# Design review: an antibody Fv against a cyanobacterial four helix bundle protein

The starting design is an antibody Fv that sits across the helices of a four helix bundle protein from Cyanobacteriota. Every structure and effect described here is predicted by computation, with nothing measured.

Target sequence: MDDSLQQQSFEFALSIVRLYKKLQARQELIISPQLLRSGTRIGLLIEEAFVAPVPQQSKQIDIAKQEARETYYWLRLLQASRLADVDVTPEITQVKQLLHLIAERESPRESSGKSSSKSSSKSLTTGN

Starting design: VH: QVQLQQSGAELAKPGASVNLSCKASGYGFIVLNLHWVKQRPGQGLEWIGYIDPFDGRISYNQQFKDKATLTADKSSSTAYMQLSRLTYEDSSVYYCARDPYTYYNTGLYLAVWGTGTTVTVSS VL: DVLMTQIPLSLPVSLGDQASISCRSSQNLLGSDGNTKLEWYLQKPGQSPKLLIYKASNRASGVPDRFSGSGSGTDFTLKISRVEAEDLGVYYCFQSVSTPQTFGSGTKLEIK

Here is the predicted structure of the unmutated complex.
Amino acid sequence: MDDSLQQQSFEFALSIVRLYKKLQARQELIISPQLLRSGTRIGLLIEEAFVAPVPQQSKQIDIAKQEARETYYWLRLLQASRLADVDVTPEITQVKQLLHLIAERESPRESSGKSSSKSSSKSLTTGN
Amino acid sequence: QVQLQQSGAELAKPGASVNLSCKASGYGFIVLNLHWVKQRPGQGLEWIGYIDPFDGRISYNQQFKDKATLTADKSSSTAYMQLSRLTYEDSSVYYCARDPYTYYNTGLYLAVWGTGTTVTVSS
Amino acid sequence: DVLMTQIPLSLPVSLGDQASISCRSSQNLLGSDGNTKLEWYLQKPGQSPKLLIYKASNRASGVPDRFSGSGSGTDFTLKISRVEAEDLGVYYCFQSVSTPQTFGSGTKLEIK
């Protein structure tokens, strides 16, 4: 199991907690709770996938992918709406990096030997 | 090692359009914005804009909004800039460049530059 | 738009000299993340620009320690402690705090 996804998803959760504190301090109380929930759940789901039985790992990773896409949406909404004077470029880049790492794990065509558990998973991850 | 390989020189007539390409390699194409910069012969640098290859969102310098059209193709890891209604003022070297790439260092500055494409507009 | 003013426009030097290039911005470059959004680039003759300094004072990977950036707010300086032949070219400052991002007019470092 490649732990760079686990490490980066936990570090992203920390970044989201710090961003949440900045948003709260600027009286942004509408989007920030949703951002906190979705952003911190990515790492939780990834850690659960690492200890899950192999059949369940892809389901947990897919749910984490959904949470990451939702987090990306909230960050873009904050950026576009200017509801708070906070630069969210770091968090946008970080969540795109997480989505990139997830995609590498799920695609046999993109994986060049990093995932030892994906060789038999054509029906599990690719859906071709 | 060239991370951003740009297309070759272009010759064009006034009023025409040209398409410039920037092929990315060695990093996750969707992760980082790709910027475009203009440099007239013997002159300084002008920022044109960037595209986010993740979802196709664009930020333009207003001066270039009607001149340049930015696109990205995820399947080929290639960004494109079309320059339309060319004039002699569009004769320049055009660079693509990308954001910084580290988890701990982010920004909208031009960390890595492409090889450049010369566009010459002449009758 | 943020105006970036570089001084001098041309800086003739002898090899081994210390060089200093100034950049002044029309507004504060401190971002809301606490980082100063000021970069320095070097464009050697016939080459693409290359990043030297990011966030006012951090050297990019592979940049010799004879290069240093300093400053805050609106006033910034790039220093070269001992100029070498490979340092010749045009230096640009750059801001990314406000769209459109803007460059300084450039400072040409050349042999006296």

Numbering runs sequentially along each chain, and binder residues are marked VH or VL.

In CDR-H1, VH I30 and V31 lie by target H100. In CDR-H2, VH F54 rests against target Y72, K96 and L99, while VH D52 and D55 form salt bridges to target K96 and R76, respectively. CDR-H3 reaches target Q8, E11, F12, P90, T93 and Q94, and CDR-L1 meets the target loop at D87.

Each variant is built on and compared with the reference, the best design up to that point.

## 1. VH G28S and V31I

VH G28 grazes target H100. VH V31 touches target Q97 and H100, and its backbone hydrogen-bonds to target K96.

Predicted affinity is lower, and the reference stands. The variant cannot be placed reliably. Both swaps add bulk near target H100, so crowding is possible.

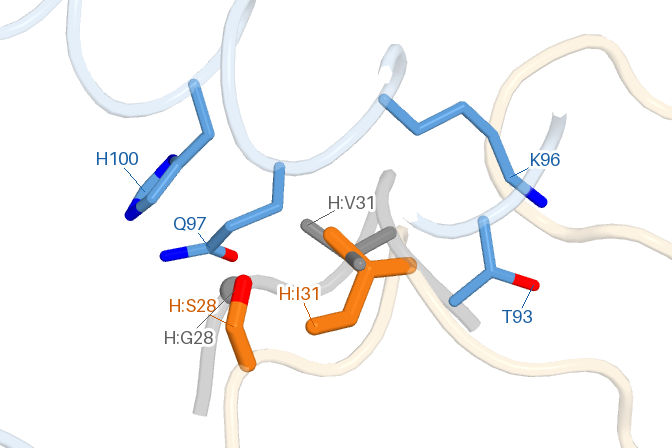
VH V31I and G28S by target K96, Q97 and H100, with old side chains gray, new ones orange and target residues blue. Each close-up shows one of several predicted models, with close polar atoms joined by dashes; the text counts only contacts that most of the models share.

## 2. VH Y103N and VL D33K

VH Y103 lies against target Q8, E11 and Q94 and hydrogen-bonds to the backbone of target Q8 and F12. VL D33 sits near the like-charged target D87.

Predicted binding is reduced, so neither swap is kept. No dependable pose emerges. Losing the ring's broad surface may outweigh any benefit from reversing the VL charge.

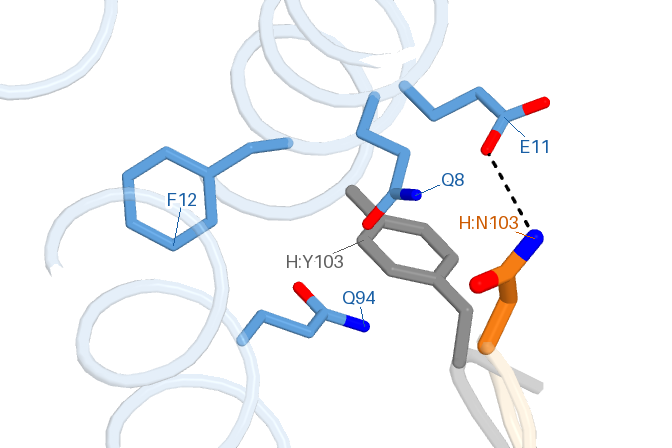
VH Y103N beside target Q8, E11, F12 and Q94.

## 3. VH R57T, Y101F and Y103D

VH R57 leans on target R76 despite their shared charge, VH Y101 brushes target Q97, and VH Y103 meets target Q8, E11, F12 and Q94.

The variant is dropped, with much lower predicted affinity and an uncertain placement. One plausible cause is that VH D103 trades a ring for a negative charge near target E11.

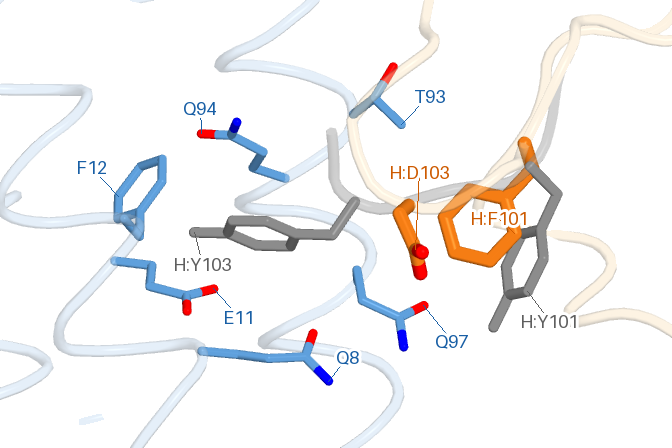
VH Y103D and Y101F with target E11, F12, Q94 and Q97.

## 4. VH D52E, F54I and Y103I

VH D52 hydrogen-bonds to target Y72 and pairs with target K96. VH F54 covers target Y72, K96 and L99, and VH Y103 lies by target Q8, E11 and Q94.

Predicted binding is greatly reduced, and the reference is unchanged. The model finds no trustworthy arrangement. Branched isoleucines may be poor substitutes for flat rings, and the longer glutamate may misplace the charge.

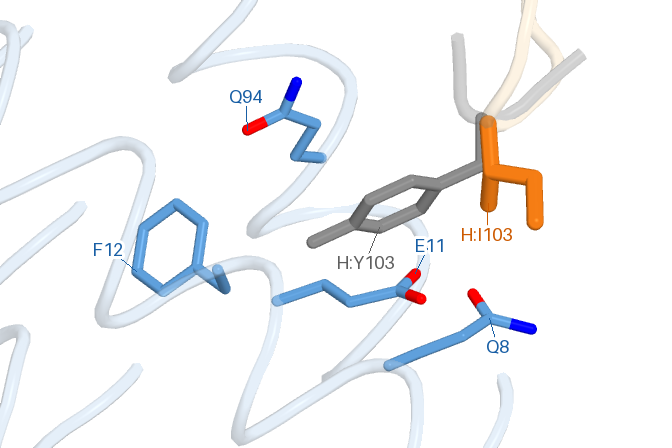
VH Y103I, overlaid on the reference pose, near target Q8, E11, F12 and Q94.

## 5. VH F54A and Y101R

VH F54 contacts target Y72, K96 and L99, whereas VH Y101 only skims target Q97.

Predicted affinity is far lower, and both swaps are discarded. The pose is unresolved. Alanine would leave most of the ring's hydrophobic patch uncovered, though the arginine may also contribute.

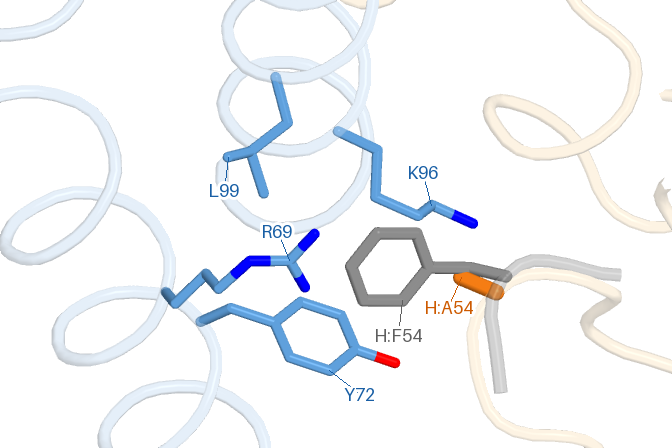
VH F54A, overlaid on the reference pose, facing target Y72, K96 and L99.

## 6. VH Y103F and L108K

The hydroxyl-bearing VH Y103 hydrogen-bonds to the backbone of target Q8 and F12. VH L108 makes glancing contact with target T89.

Predicted binding is improved, and this becomes the reference. In a shifted pose, VH F103 lies against target E11 and Q94, with a backbone hydrogen bond to the latter. VH K108 rests on target T89, and VH Y101 gains contact with target T93. Removing the hydroxyl may let the ring and its loop settle better, but the swaps are not tested separately.

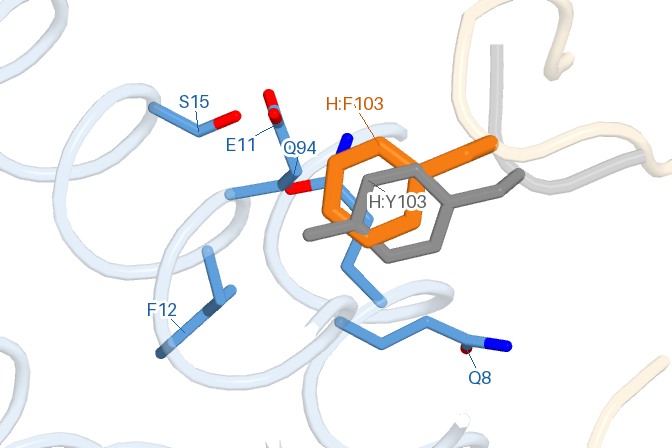
VH Y103F among target Q8, E11, F12 and Q94.

## 7. VH R57K and F103Y, VL V97L

VH R57 lies along target R76, and VH F103 touches target E11 and Q94. VL V97 has no lasting target contact.

With predicted affinity lower, the reference stays. VH K57 loses hold of the target, and VL L97 makes no contact. VH Y103 hydrogen-bonds to the backbone of target E11, but the backbone bonds from VH 103 to target Q94 and from VH V31 to target K96 disappear. The new bond apparently fails to offset the losses.

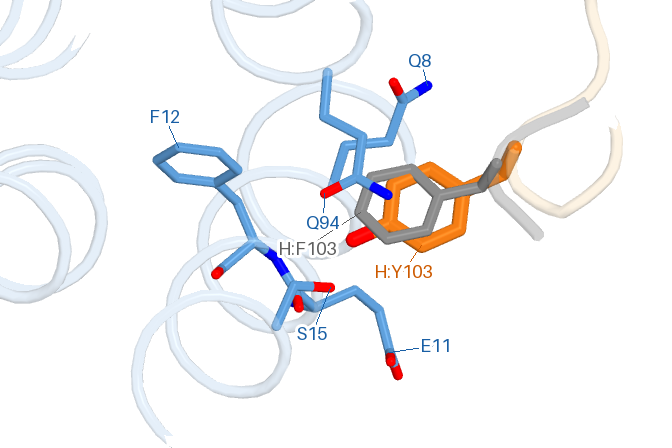
VH F103Y near target E11, F12 and Q94.

## 8. VH F54I and D55W

VH F54 sits against target Y72, K96 and L99. VH D55 hydrogen-bonds to target Y72 and forms a salt bridge with target R76.

Predicted binding is sharply reduced, and nothing carries forward. No credible pose is found. Tryptophan cannot make the salt bridge and isoleucine lacks the ring, so CDR-H2 probably loses both polar and hydrophobic anchoring.

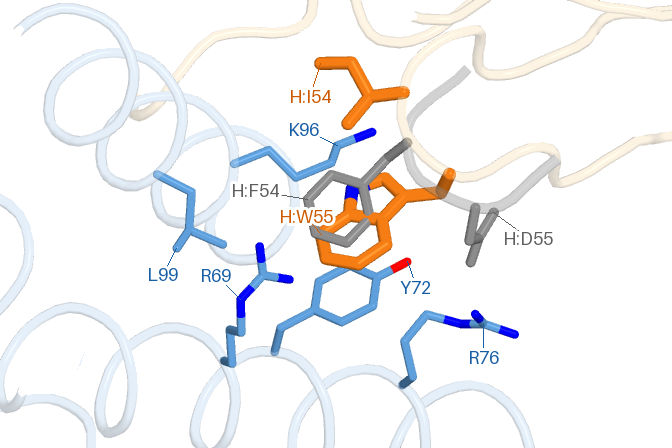
VH D55W and F54I, overlaid on the reference pose, by target Y72, R76, K96 and L99.

## 9. VH F54K, Y101T and K108W

VH F54 meets target Y72, K96 and L99, VH Y101 covers target T93 and Q97, and VH K108 touches target T89.

Much lower predicted affinity leaves the reference in place. The variant's position is uncertain. It gives up two rings, and VH K54 would bring a positive charge close to target K96, either of which could hurt.

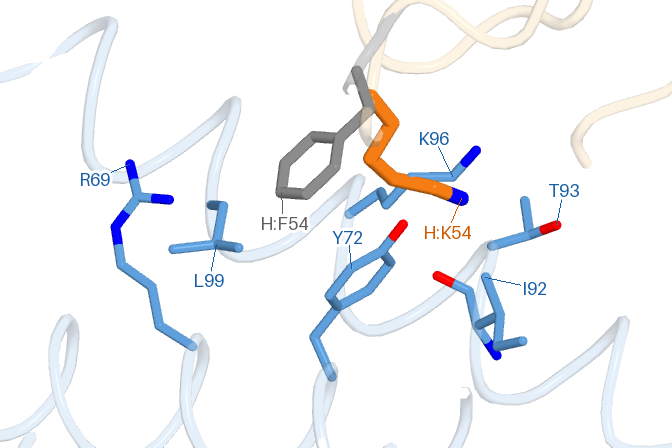
VH F54K, overlaid on the reference pose, near target Y72, K96 and L99.

## 10. VH I30L and Y101F, VL S32K

VH I30 touches target H100, and VH Y101 lies over target T93 and Q97. VL S32 contacts target D85 and V86 and hydrogen-bonds to the backbone of target D87.

Predicted affinity is higher, and all three swaps enter the reference. The pose moves, leaving VH L30 just brushing target K96, while VH F101 keeps the tyrosine's partners. VL K32 forms a salt bridge with target D85. Matching a positive charge to this acidic loop is a likely benefit, though it is not isolated.

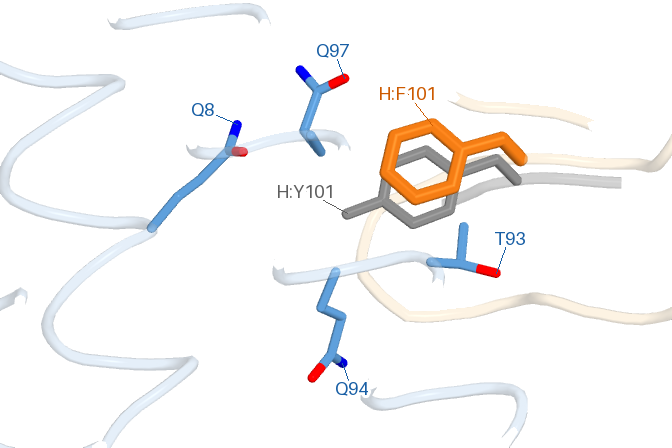
VH Y101F beside target T93 and Q97.

## 11. VH T102S and Y104P

VH T102 has no persistent target contact. VH Y104, which initially hydrogen-bonded to target E11, now only grazes target Q7 and E11.

Predicted binding is improved, making this the new reference. The pose adjusts, and the backbone hydrogen bond to target Q94 passes from VH F103 to VH P104. VH S102 stays off the target. Proline restricts backbone motion and may hold the loop in a suitable shape, possibly helped by the smaller serine.

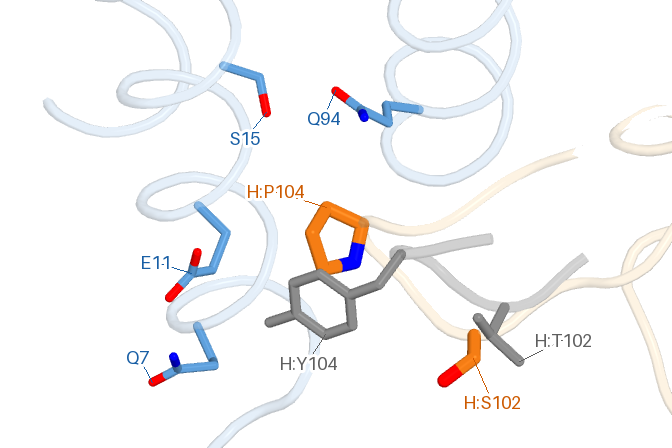
VH Y104P and T102S with target Q7, E11 and Q94.

## 12. VH V31E and F54Y

VH V31 touches target K96, Q97 and H100 and bonds to that lysine through its backbone. VH F54 rests on target Y72, K96 and L99.

Predicted affinity is far lower, so the pair is set aside. There is no reliable pose to inspect. Both swaps put polar groups where nonpolar side chains fitted, and burying them may be costly.

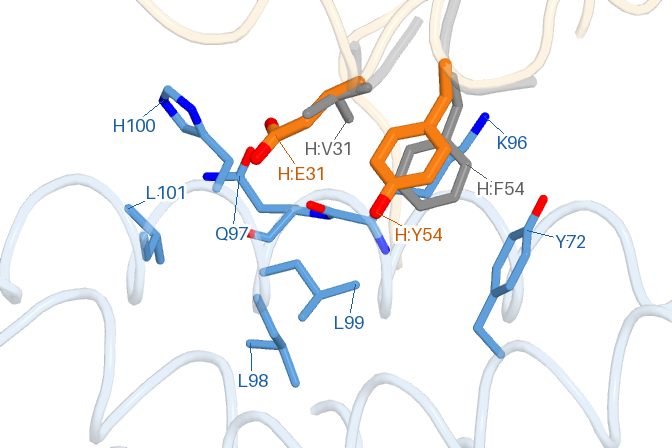
VH F54Y and V31E, overlaid on the reference pose, by target Y72, K96, L99 and H100.

## 13. VH F103Y and P104Y

VH F103 now contacts target Q8, E11, F12, Q94 and Q97, and the backbone of VH P104 hydrogen-bonds to target Q94.

Predicted binding is strongly reduced, and the reference holds. In an altered pose, VH Y103 hydrogen-bonds to target Q8 and still touches target Q94, but leaves its other partners. VH Y104 merely skims target E11, and the backbone bonds of VH 104 and V31 are lost. This site appears to favor a well-seated ring over extra hydroxyl bonds.

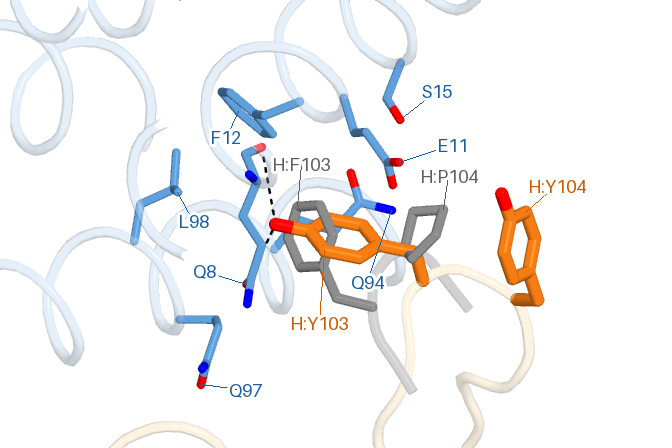
VH F103Y and P104Y around target Q8, E11, F12 and Q94.

## 14. VH V31I, R57G and F103M

VH V31 lies by target K96, Q97 and H100, and VH R57 by target R76. VH F103 spans target Q8, E11, F12, Q94 and Q97.

Predicted affinity is much lower, and none of the swaps is retained. The complex cannot be modelled with confidence. Flexible methionine may not replace a rigid ring, and glycine removes the arginine's contact surface.

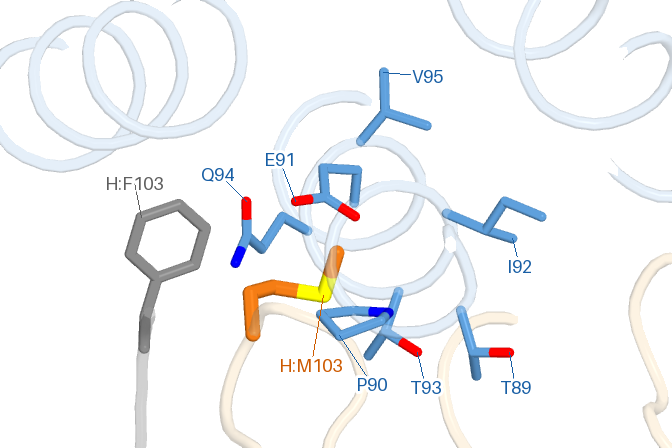
VH F103M, overlaid on the reference pose, with target P90, T93 and Q94.

## 15. VH P100S, VL V97L and Q101R

VH P100 in CDR-H3 and VL V97 and Q101 in CDR-L3 have no sustained contact with the target.

Predicted affinity is higher, and the reference takes all three swaps. The new residues also stay off the target, but the pose shifts. VH P104 settles against target Q94, and VH K108 lies on target T89 and gains a salt bridge to target D87. VH V31 loses its backbone bond to target K96. The effect is probably indirect, through loop shape or VH–VL packing.

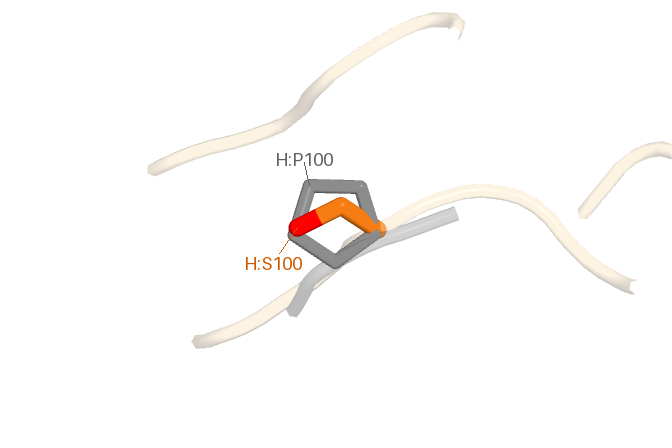
VH P100S, with no target residue near enough to be drawn.

## 16. VH G28L, V31T and F54V

VH G28 brushes target H100, VH V31 contacts target K96, Q97 and H100, and VH F54 covers target Y72, K96 and L99.

Predicted binding is greatly reduced, and the variant is dropped. Its placement is unreliable. Valine probably covers too little of the ring's patch, while added bulk or polarity in CDR-H1 may compound the loss.

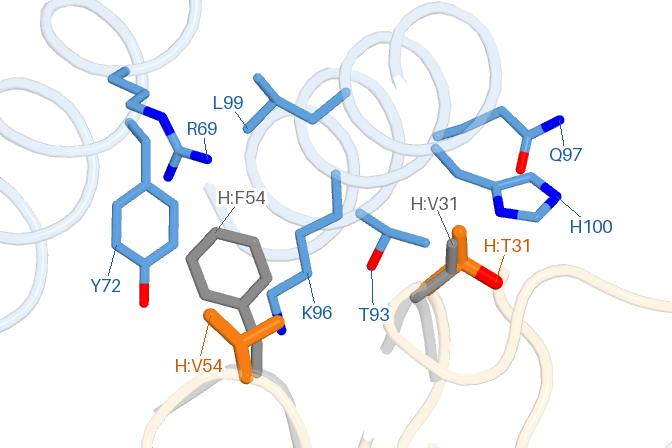
VH F54V and V31T, overlaid on the reference pose, facing target Y72, K96, L99 and H100.

## 17. VH D55E and F101Y

VH D55 hydrogen-bonds to target Y72 and pairs with target R76. VH F101 lies over target T93 and Q97.

Predicted affinity is far lower, and the reference is kept. Both new residues preserve the old interactions, so the contacts do not explain the loss.

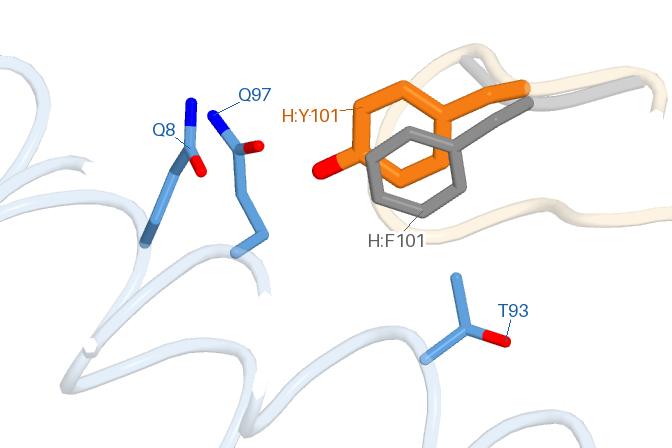
VH F101Y next to target T93 and Q97.

## The best design and what the target favors

Variant 15 is the best overall, with a confidently modelled interface and much higher predicted affinity than the start. It carries VH I30L, P100S, Y101F, T102S, Y103F, Y104P and L108K, plus VL S32K, V97L and Q101R.

Final design: VH: QVQLQQSGAELAKPGASVNLSCKASGYGFLVLNLHWVKQRPGQGLEWIGYIDPFDGRISYNQQFKDKATLTADKSSSTAYMQLSRLTYEDSSVYYCARDSFSFPNTGKYLAVWGTGTTVTVSS VL: DVLMTQIPLSLPVSLGDQASISCRSSQNLLGKDGNTKLEWYLQKPGQSPKLLIYKASNRASGVPDRFSGSGSGTDFTLKISRVEAEDLGVYYCFQSLSTPRTFGSGTKLEIK

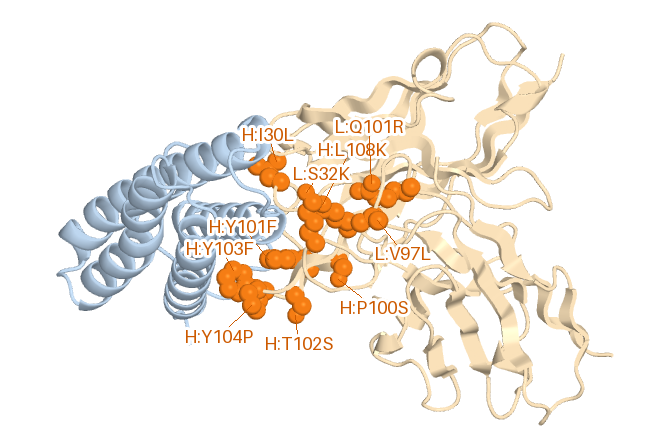
The final complex, with the target pale blue, the binder pale orange and side chains that differ from the start as orange spheres.

Since the swaps always come in groups, single-position preferences are inferences. The predictions favor phenylalanine at three sites: VH 54 against target Y72, K96 and L99, VH 101 over target T93 and Q97, and VH 103 among target Q8, E11, F12, Q94 and Q97. Small side chains complete the fit, with VH V31 by target H100, VH P104 at target Q94 and VH T106 on target P90 and T93.

They also favor complementary charges: aspartates at VH 52 and 55 for target K96 and R76, and lysines at VL 32 and VH 108 for target D85 and D87. VH R57 is worth keeping despite its like-charged neighbor, as every variant replacing it has lower predicted affinity.

The changes to avoid, on these predictions, are replacing VH F54 or V31, removing the ring at VH 103, adding hydroxyls to the phenylalanines, and lengthening the CDR-H2 aspartates.